# Single substitutions in a minibinder modelled against TonB

The target was TonB from Pseudomonadota, a protein that supplies energy for nutrient uptake across the bacterial outer membrane. The site was a stretch of loop rich in lysine, valine and proline, together with residues near the C-terminus. The binder was a helical miniprotein of 86 residues.

Target sequence, which may cover only one domain: MSFLRSATVLAASLMIALAAHAAPKIVKKVPPDFPAEASKKGISTGVVKAKLVIEADGKVSDVEIVEAEPKRVFDRAVKAALMEWKFEPGEKTSHEVKLVFKNED

Starting binder sequence: SLEKLEKIRRRFIRNFRRLMEFYGDEEEEYAKKVRKILKKYYKDFNKLYEEAIKSLDDPKKYEKLYKKLKELIKELNQVPDLAKNA

Computed backbone of the complex, before any changes:
Amino acid sequence: MSFLRSATVLAASLMIALAAHAAPKIVKKVPPDFPAEASKKGISTGVVKAKLVIEADGKVSDVEIVEAEPKRVFDRAVKAALMEWKFEPGEKTSHEVKLVFKNED
Amino acid sequence: SLEKLEKIRRRFIRNFRRLMEFYGDEEEEYAKKVRKILKKYYKDFNKLYEEAIKSLDDPKKYEKLYKKLKELIKELNQVPDLAKNA
């Protein structure tokens, strides 16, 4: 009845954890700039959800705005920042990120 | 002149806090490297700031220190590239 088969259960849990860590790692990321036009309009905060396409060499090749509040205010700043991000090389993939804007003047 | 020092200190701290928050993920190795370098810059800024306060009555020394403080604010923007290569 001595079931050191607990190692088998741990191995299965490890497989699940390895699958969760298969996503590419960030090698470099930069925050987006706060748009001057937003400041002029008195817009002080925003949230943008974007989907980025990561090429096999780790470069970002495309950015799609999935959600934005306020709409069409921070889109260019998000795209410009995300195009500077770099990931570890791997399979071409898509990834979603959420960026928060605060103008703390 | 003290007013100018307080103004650039507030600017530095605001930028430092913003960067520490953006790179605040405890699990991300790149963010850890960035925060480590940011903390070094924070220590360097505070040291130079204290020297500048003590040098208000020495215009030549004060101006040199004030320029260095302004340079440290600009250098914060280079930290992501430094961390990439670290």

In the starting model, the binder lay along the target loop from Ile26 to Pro31. From binder helix 1, Phe22 rested against target Lys29, Val30, Pro31 and Trp85, while Tyr23 touched Lys29 and Pro31 and hydrogen-bonded to the Lys29 backbone. Binder Glu28, in the following loop, met target Ile26 and paired with Lys29, and Tyr30 in helix 2 covered target Val27, Lys28 and Lys29. From helix 3, Pro80 touched target Val30, Asp81 formed a salt bridge with Lys28, and Lys84 leaned on Val27 and Lys28. Near the target's C-terminus, binder Arg14 contacted Glu104, and binder Glu21 paired with Lys102 while lying close to the like-charged Glu104.

All structures were computed, and the effect of each substitution was judged from the predicted interface rather than measured. Each step altered the running best and was compared with it.

Step 1. D81E, in helix 3, caused a large fall in predicted affinity and was not kept. Binder Asp81 had formed a salt bridge with target Lys28, whereas the glutamate variant could not be placed on the target with confidence. Glutamate has the same charge and one more methylene group, so the result suggested that reach and geometry mattered here, and that negative charge alone was not enough.

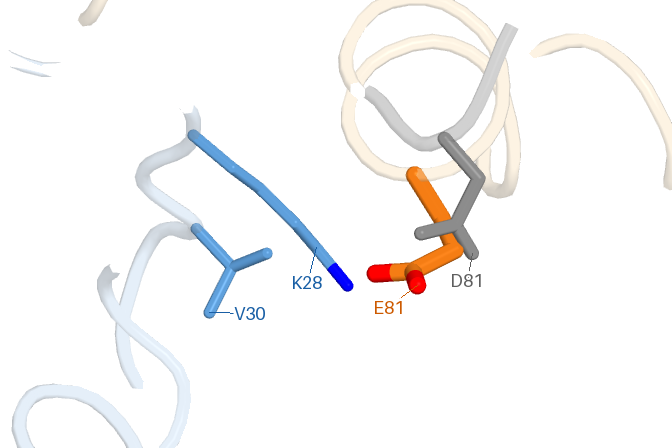
D81E laid onto the earlier design's pose, with the old side chain in gray, the new one in orange, and target Lys28 and Val30 in blue. The close-ups each come from a single predicted structure, whose polar contacts are dashed; some don't hold up in repeat predictions, and the text doesn't count them.

Step 2. Predicted affinity was essentially unchanged by K84I, in helix 3, and the starting design remained the running best. Binder Lys84 had rested on target Val27 and Lys28. Isoleucine reached only Lys28, and the contact between binder Pro80 and target Val30 was also lost. Removing a positive charge beside a lysine-rich loop may have offset the reduced packing, or those contacts may have contributed little.

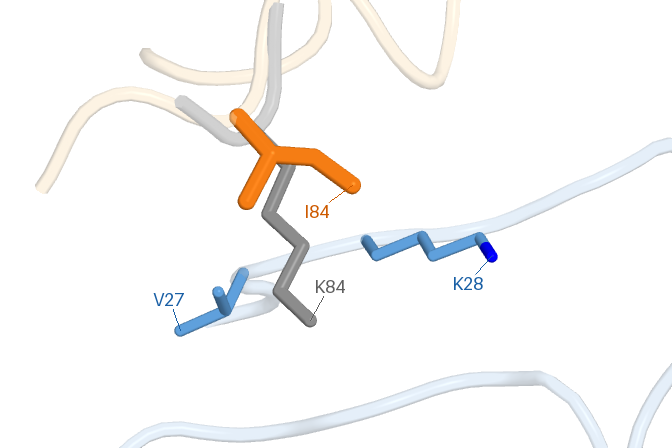
K84I beside target Val27 and Lys28.

Step 3. With F22L, in helix 1, predicted affinity fell sharply, and the substitution was discarded. The ring of binder Phe22 had fitted against target Lys29, Val30, Pro31 and Trp85, but no reliable binding pose emerged with leucine. Leucine is also hydrophobic, yet it is smaller and branched, and it probably could not replace the broad, flat face of the ring.

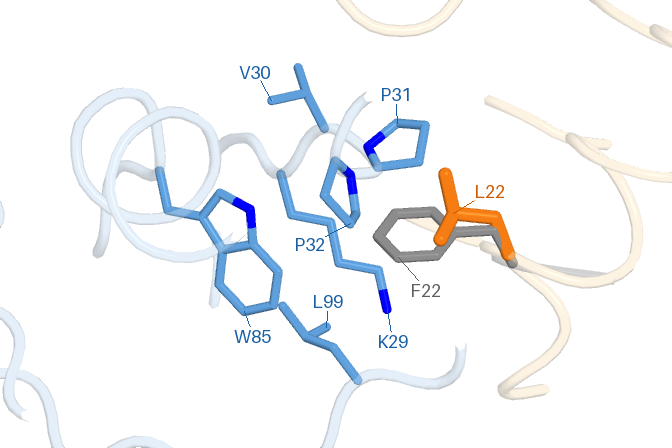
F22L laid onto the earlier design's pose, with target Lys29, Val30, Pro31, Pro32, Trp85 and Leu99.

Step 4. L19Y, in helix 1, raised predicted affinity, and the variant became the running best. Binder Leu19 had only grazed target Pro31, whereas tyrosine settled against it. Aromatic rings often stack favorably on proline, and fuller coverage of Pro31, which binder Phe22 and Tyr23 already contacted, was the likely source of the gain.

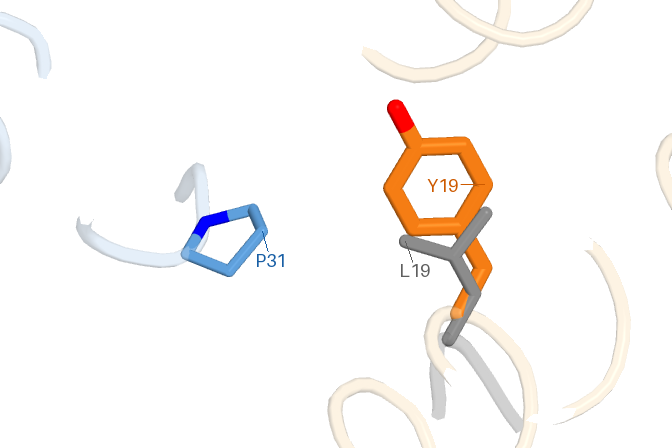
L19Y next to target Pro31.

Step 5. A steep fall in predicted affinity followed Y30H, in helix 2, so tyrosine was retained. In the running best, binder Tyr30 lay across target Ile26, Val27, Lys28 and Lys29. Histidine lost Ile26 but kept the others and hydrogen-bonded to the backbone of Val27 and Lys29, while binder Glu28 gained packing against target Lys29. The new bonds apparently did not compensate for a smaller, more polar ring, perhaps because polar groups must give up bound water to form them.

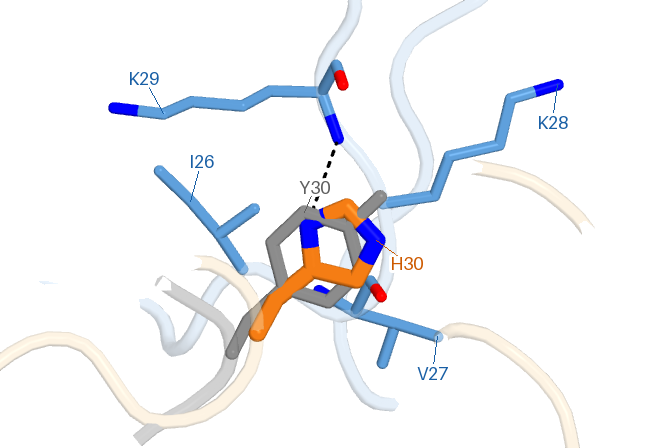
Y30H alongside target Ile26, Val27, Lys28 and Lys29.

Step 6. F22L, now made in the design carrying Tyr19, again lowered predicted affinity greatly and was rejected. Binder Phe22 had been in contact with target Lys29, Val30 and Pro31, and the leucine variant once more lacked a dependable placement. The added aromatic ring at binder position 19 did not appear to make the one at position 22 dispensable.

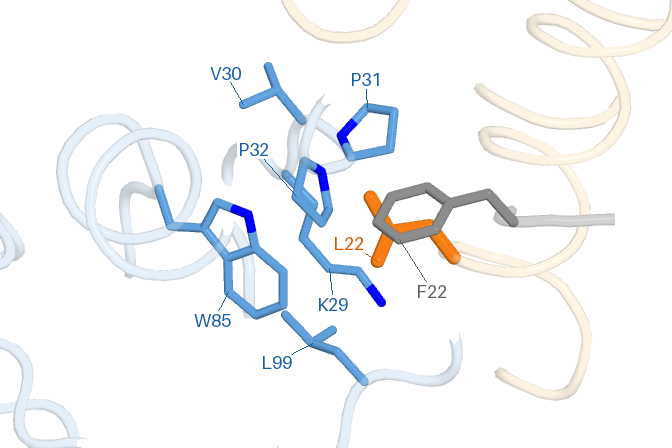
F22L near target Lys29 to Pro32, Trp85 and Leu99.

Step 7. Predicted affinity dropped far below that of the running best with E21W, in helix 1, which was not carried forward. Binder Glu21 had formed a salt bridge with target Lys102, and tryptophan lay against target Val100 instead. Elsewhere, binder Glu26 gained a salt bridge with target Lys29, and binder Tyr30 a hydrogen bond to the backbone of that residue. The loss of the original charge pair, the bulk of the indole ring, or both may have outweighed these additions.

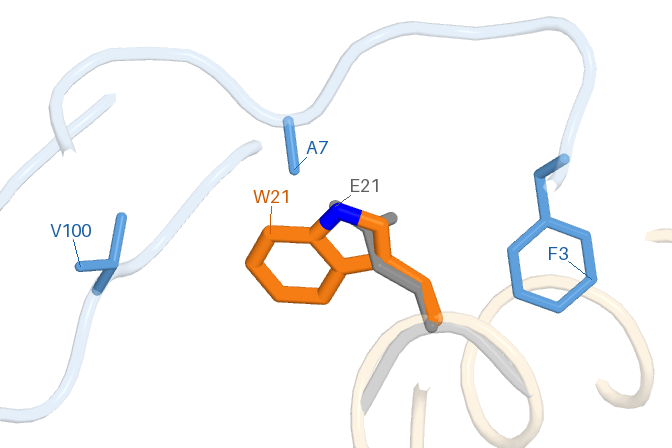
E21W, with the old binder laid onto the new pose and target Phe3, Ala7 and Val100 drawn.

Step 8. K84E, in helix 3, produced a rise in predicted affinity and joined L19Y in the running best. Binder Lys84 had touched target Val27 and Lys28. Glutamate gave up Val27, stayed against Lys28 and formed a salt bridge with target Lys86. Since isoleucine had removed the positive charge without benefit in step 2, the gain probably came from placing a negative charge among the target's lysines.

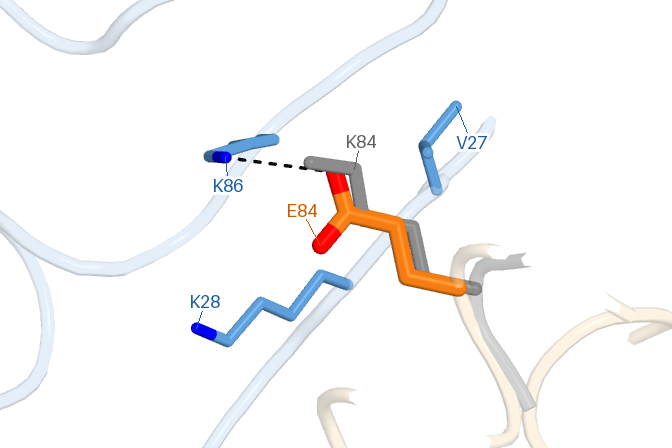
K84E with target Val27, Lys28 and Lys86.

Step 9. Y62F, in helix 3, left predicted affinity about level and was not adopted. Neither tyrosine nor phenylalanine at this binder position made a consistent contact with the target, so the hydroxyl group seemed to matter little to the interface. Binder Glu21 came close to the like-charged target Glu104 in the variant, without evident cost.

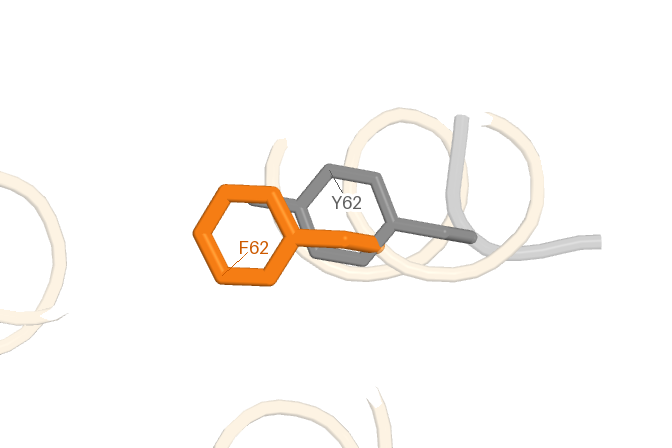
Y62F, with no target residue near enough to be drawn.

Step 10. Predicted affinity fell heavily with Y30S, in helix 2, and the running best stood. Where binder Tyr30 had spanned target Ile26 to Lys29, serine packed only against Val27 and hydrogen-bonded to the Ile26 backbone. Binder Glu28 added packing against target Lys29. As in step 5, bonding to the backbone appeared to be a poor exchange for the surface covered by a large ring.

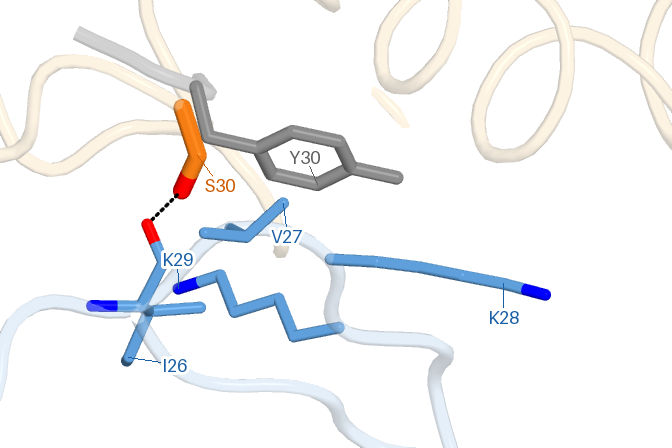
Y30S beside the target segment from Ile26 to Lys29.

Step 11. Y30H, repeated in the design that now carried Glu84, lowered predicted affinity and was set aside. Histidine again kept the contacts of binder Tyr30 with target Val27, Lys28 and Lys29 but lost Ile26, and binder Glu28 again gained packing against target Lys29. This time the backbone hydrogen bonds were absent. The fall was less severe than in step 5, a difference that the contacts did not explain.

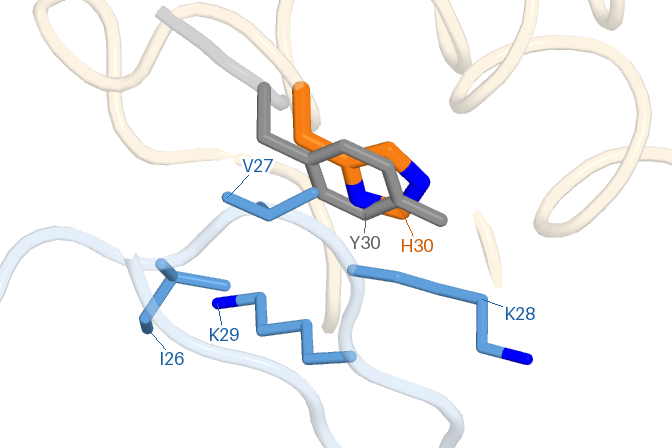
Y30H with target Ile26, Val27, Lys28 and Lys29.

Step 12. In the design with both Tyr19 and Glu84, F22L brought another large fall in predicted affinity and was dropped. The packing of binder Phe22 against target Lys29, Val30 and Pro31 gave way to a complex too uncertain to interpret. The same result in three backgrounds suggested that this residue anchored the modelled interface.

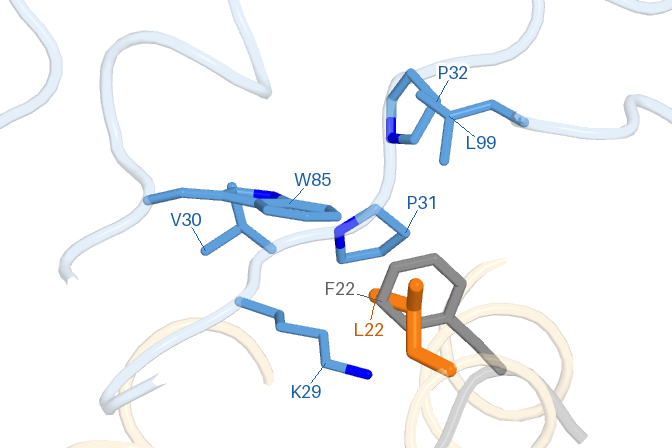
F22L among target Lys29, Val30, Pro31, Pro32, Trp85 and Leu99.

Step 13. No appreciable change in predicted affinity came from R17K, in helix 1, and arginine stayed. Neither binder Arg17 nor the lysine that replaced it engaged the target persistently. A neutral result was consistent with an exchange that preserved the charge at a position with no stable part in the interface.

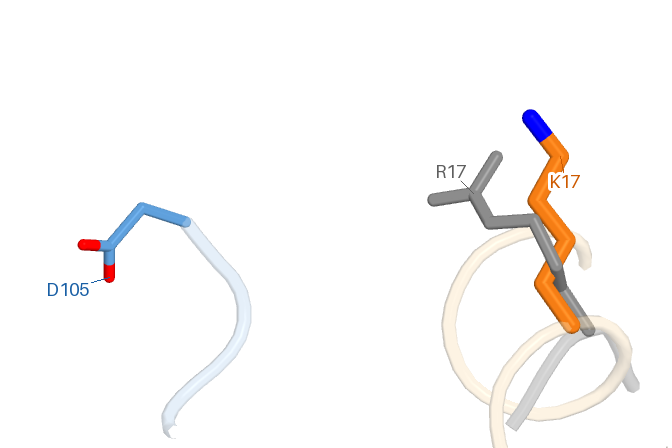
R17K with target Asp105.

Step 14. Y30L, in helix 2, reduced predicted affinity and was not kept. Of the target stretch from Ile26 to Lys29 that binder Tyr30 had covered, leucine touched only Val27. Binder Glu28 also lost both its contact with target Ile26 and its salt bridge with Lys29. Binder Arg18 gained packing against target Pro31 and hydrogen bonds to the backbone of Pro31 and Pro32, but these apparently did not make up the loss. Together with the histidine and serine variants, this implied that the position needed the size and shape of tyrosine more than hydrophobicity or hydrogen bonding alone.

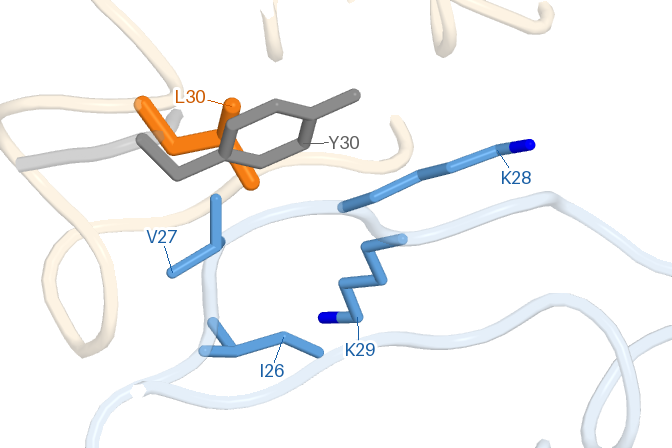
Y30L next to target Ile26, Val27, Lys28 and Lys29.

Step 15. Predicted affinity fell steeply with F22Y, in helix 1, and phenylalanine was retained. Binder Phe22 had sat against target Lys29, Val30 and Pro31, whereas the tyrosine variant yielded no trustworthy pose. Because the ring was preserved, aromatic character alone seemed insufficient. The added hydroxyl may have lacked room or a polar partner, although no contacts were available to confirm this.

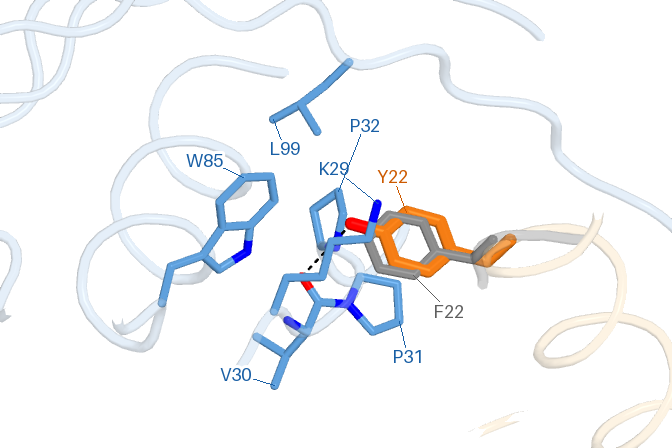
F22Y near target Lys29 to Pro32, Trp85 and Leu99.

Step 16. D81M, in helix 3, led to a fall in predicted affinity, leaving the running best as it was. The salt bridge from binder Asp81 to target Lys28 disappeared, and methionine only brushed that lysine. Both replacements tried here were longer than aspartate, which pointed to a preference for a short acidic side chain. The contacts did not show why uncharged methionine cost less than glutamate.

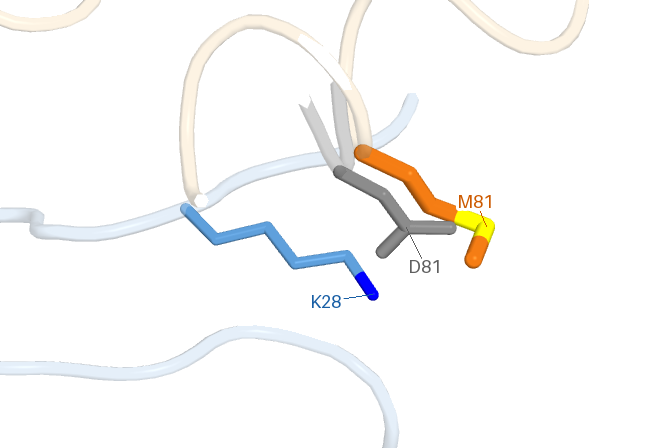
D81M beside target Lys28.

The best design overall was the one obtained in step 8, which carried L19Y and K84E. Its predicted affinity was higher than that of the starting design, and its interface was modelled with confidence.

Final binder sequence: SLEKLEKIRRRFIRNFRRYMEFYGDEEEEYAKKVRKILKKYYKDFNKLYEEAIKSLDDPKKYEKLYKKLKELIKELNQVPDLAENA

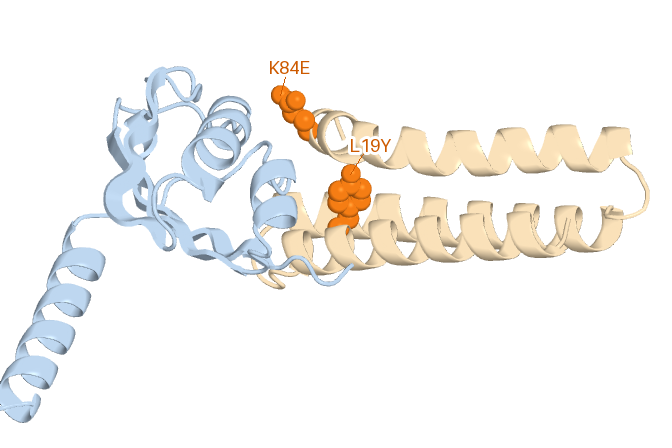
The whole final complex, with the target in pale blue, the binder in pale orange, and the side chains changed by L19Y and K84E as orange spheres.

Against this target, the predictions favored aromatic side chains laid along the loop from Ile26 to Pro31. Binder position 22 did best with phenylalanine against target Lys29, Val30 and Pro31, position 30 with tyrosine spanning Ile26 to Lys29, and position 19 with tyrosine on Pro31. They also favored acidic residues facing the target's lysines, namely a short aspartate at binder position 81 for Lys28 and a glutamate at position 84 for Lys86. Binder Tyr23, Glu28 and Pro80 kept their starting contacts, and Arg14 paired with target Asp105 in the final model, but none of these was varied, so their preferences remained untested.

The predictions disfavored leucine or tyrosine at binder position 22, the longer glutamate or methionine at position 81, and smaller residues at position 30, even those that added backbone hydrogen bonds. Tryptophan at position 21 was also costly, although the salt bridge from Glu21 to target Lys102 was not among the final contacts. Overall, they favored keeping the central side chains intact, since even conservative exchanges there were poorly tolerated, and adding ring packing or complementary charge at neighboring positions.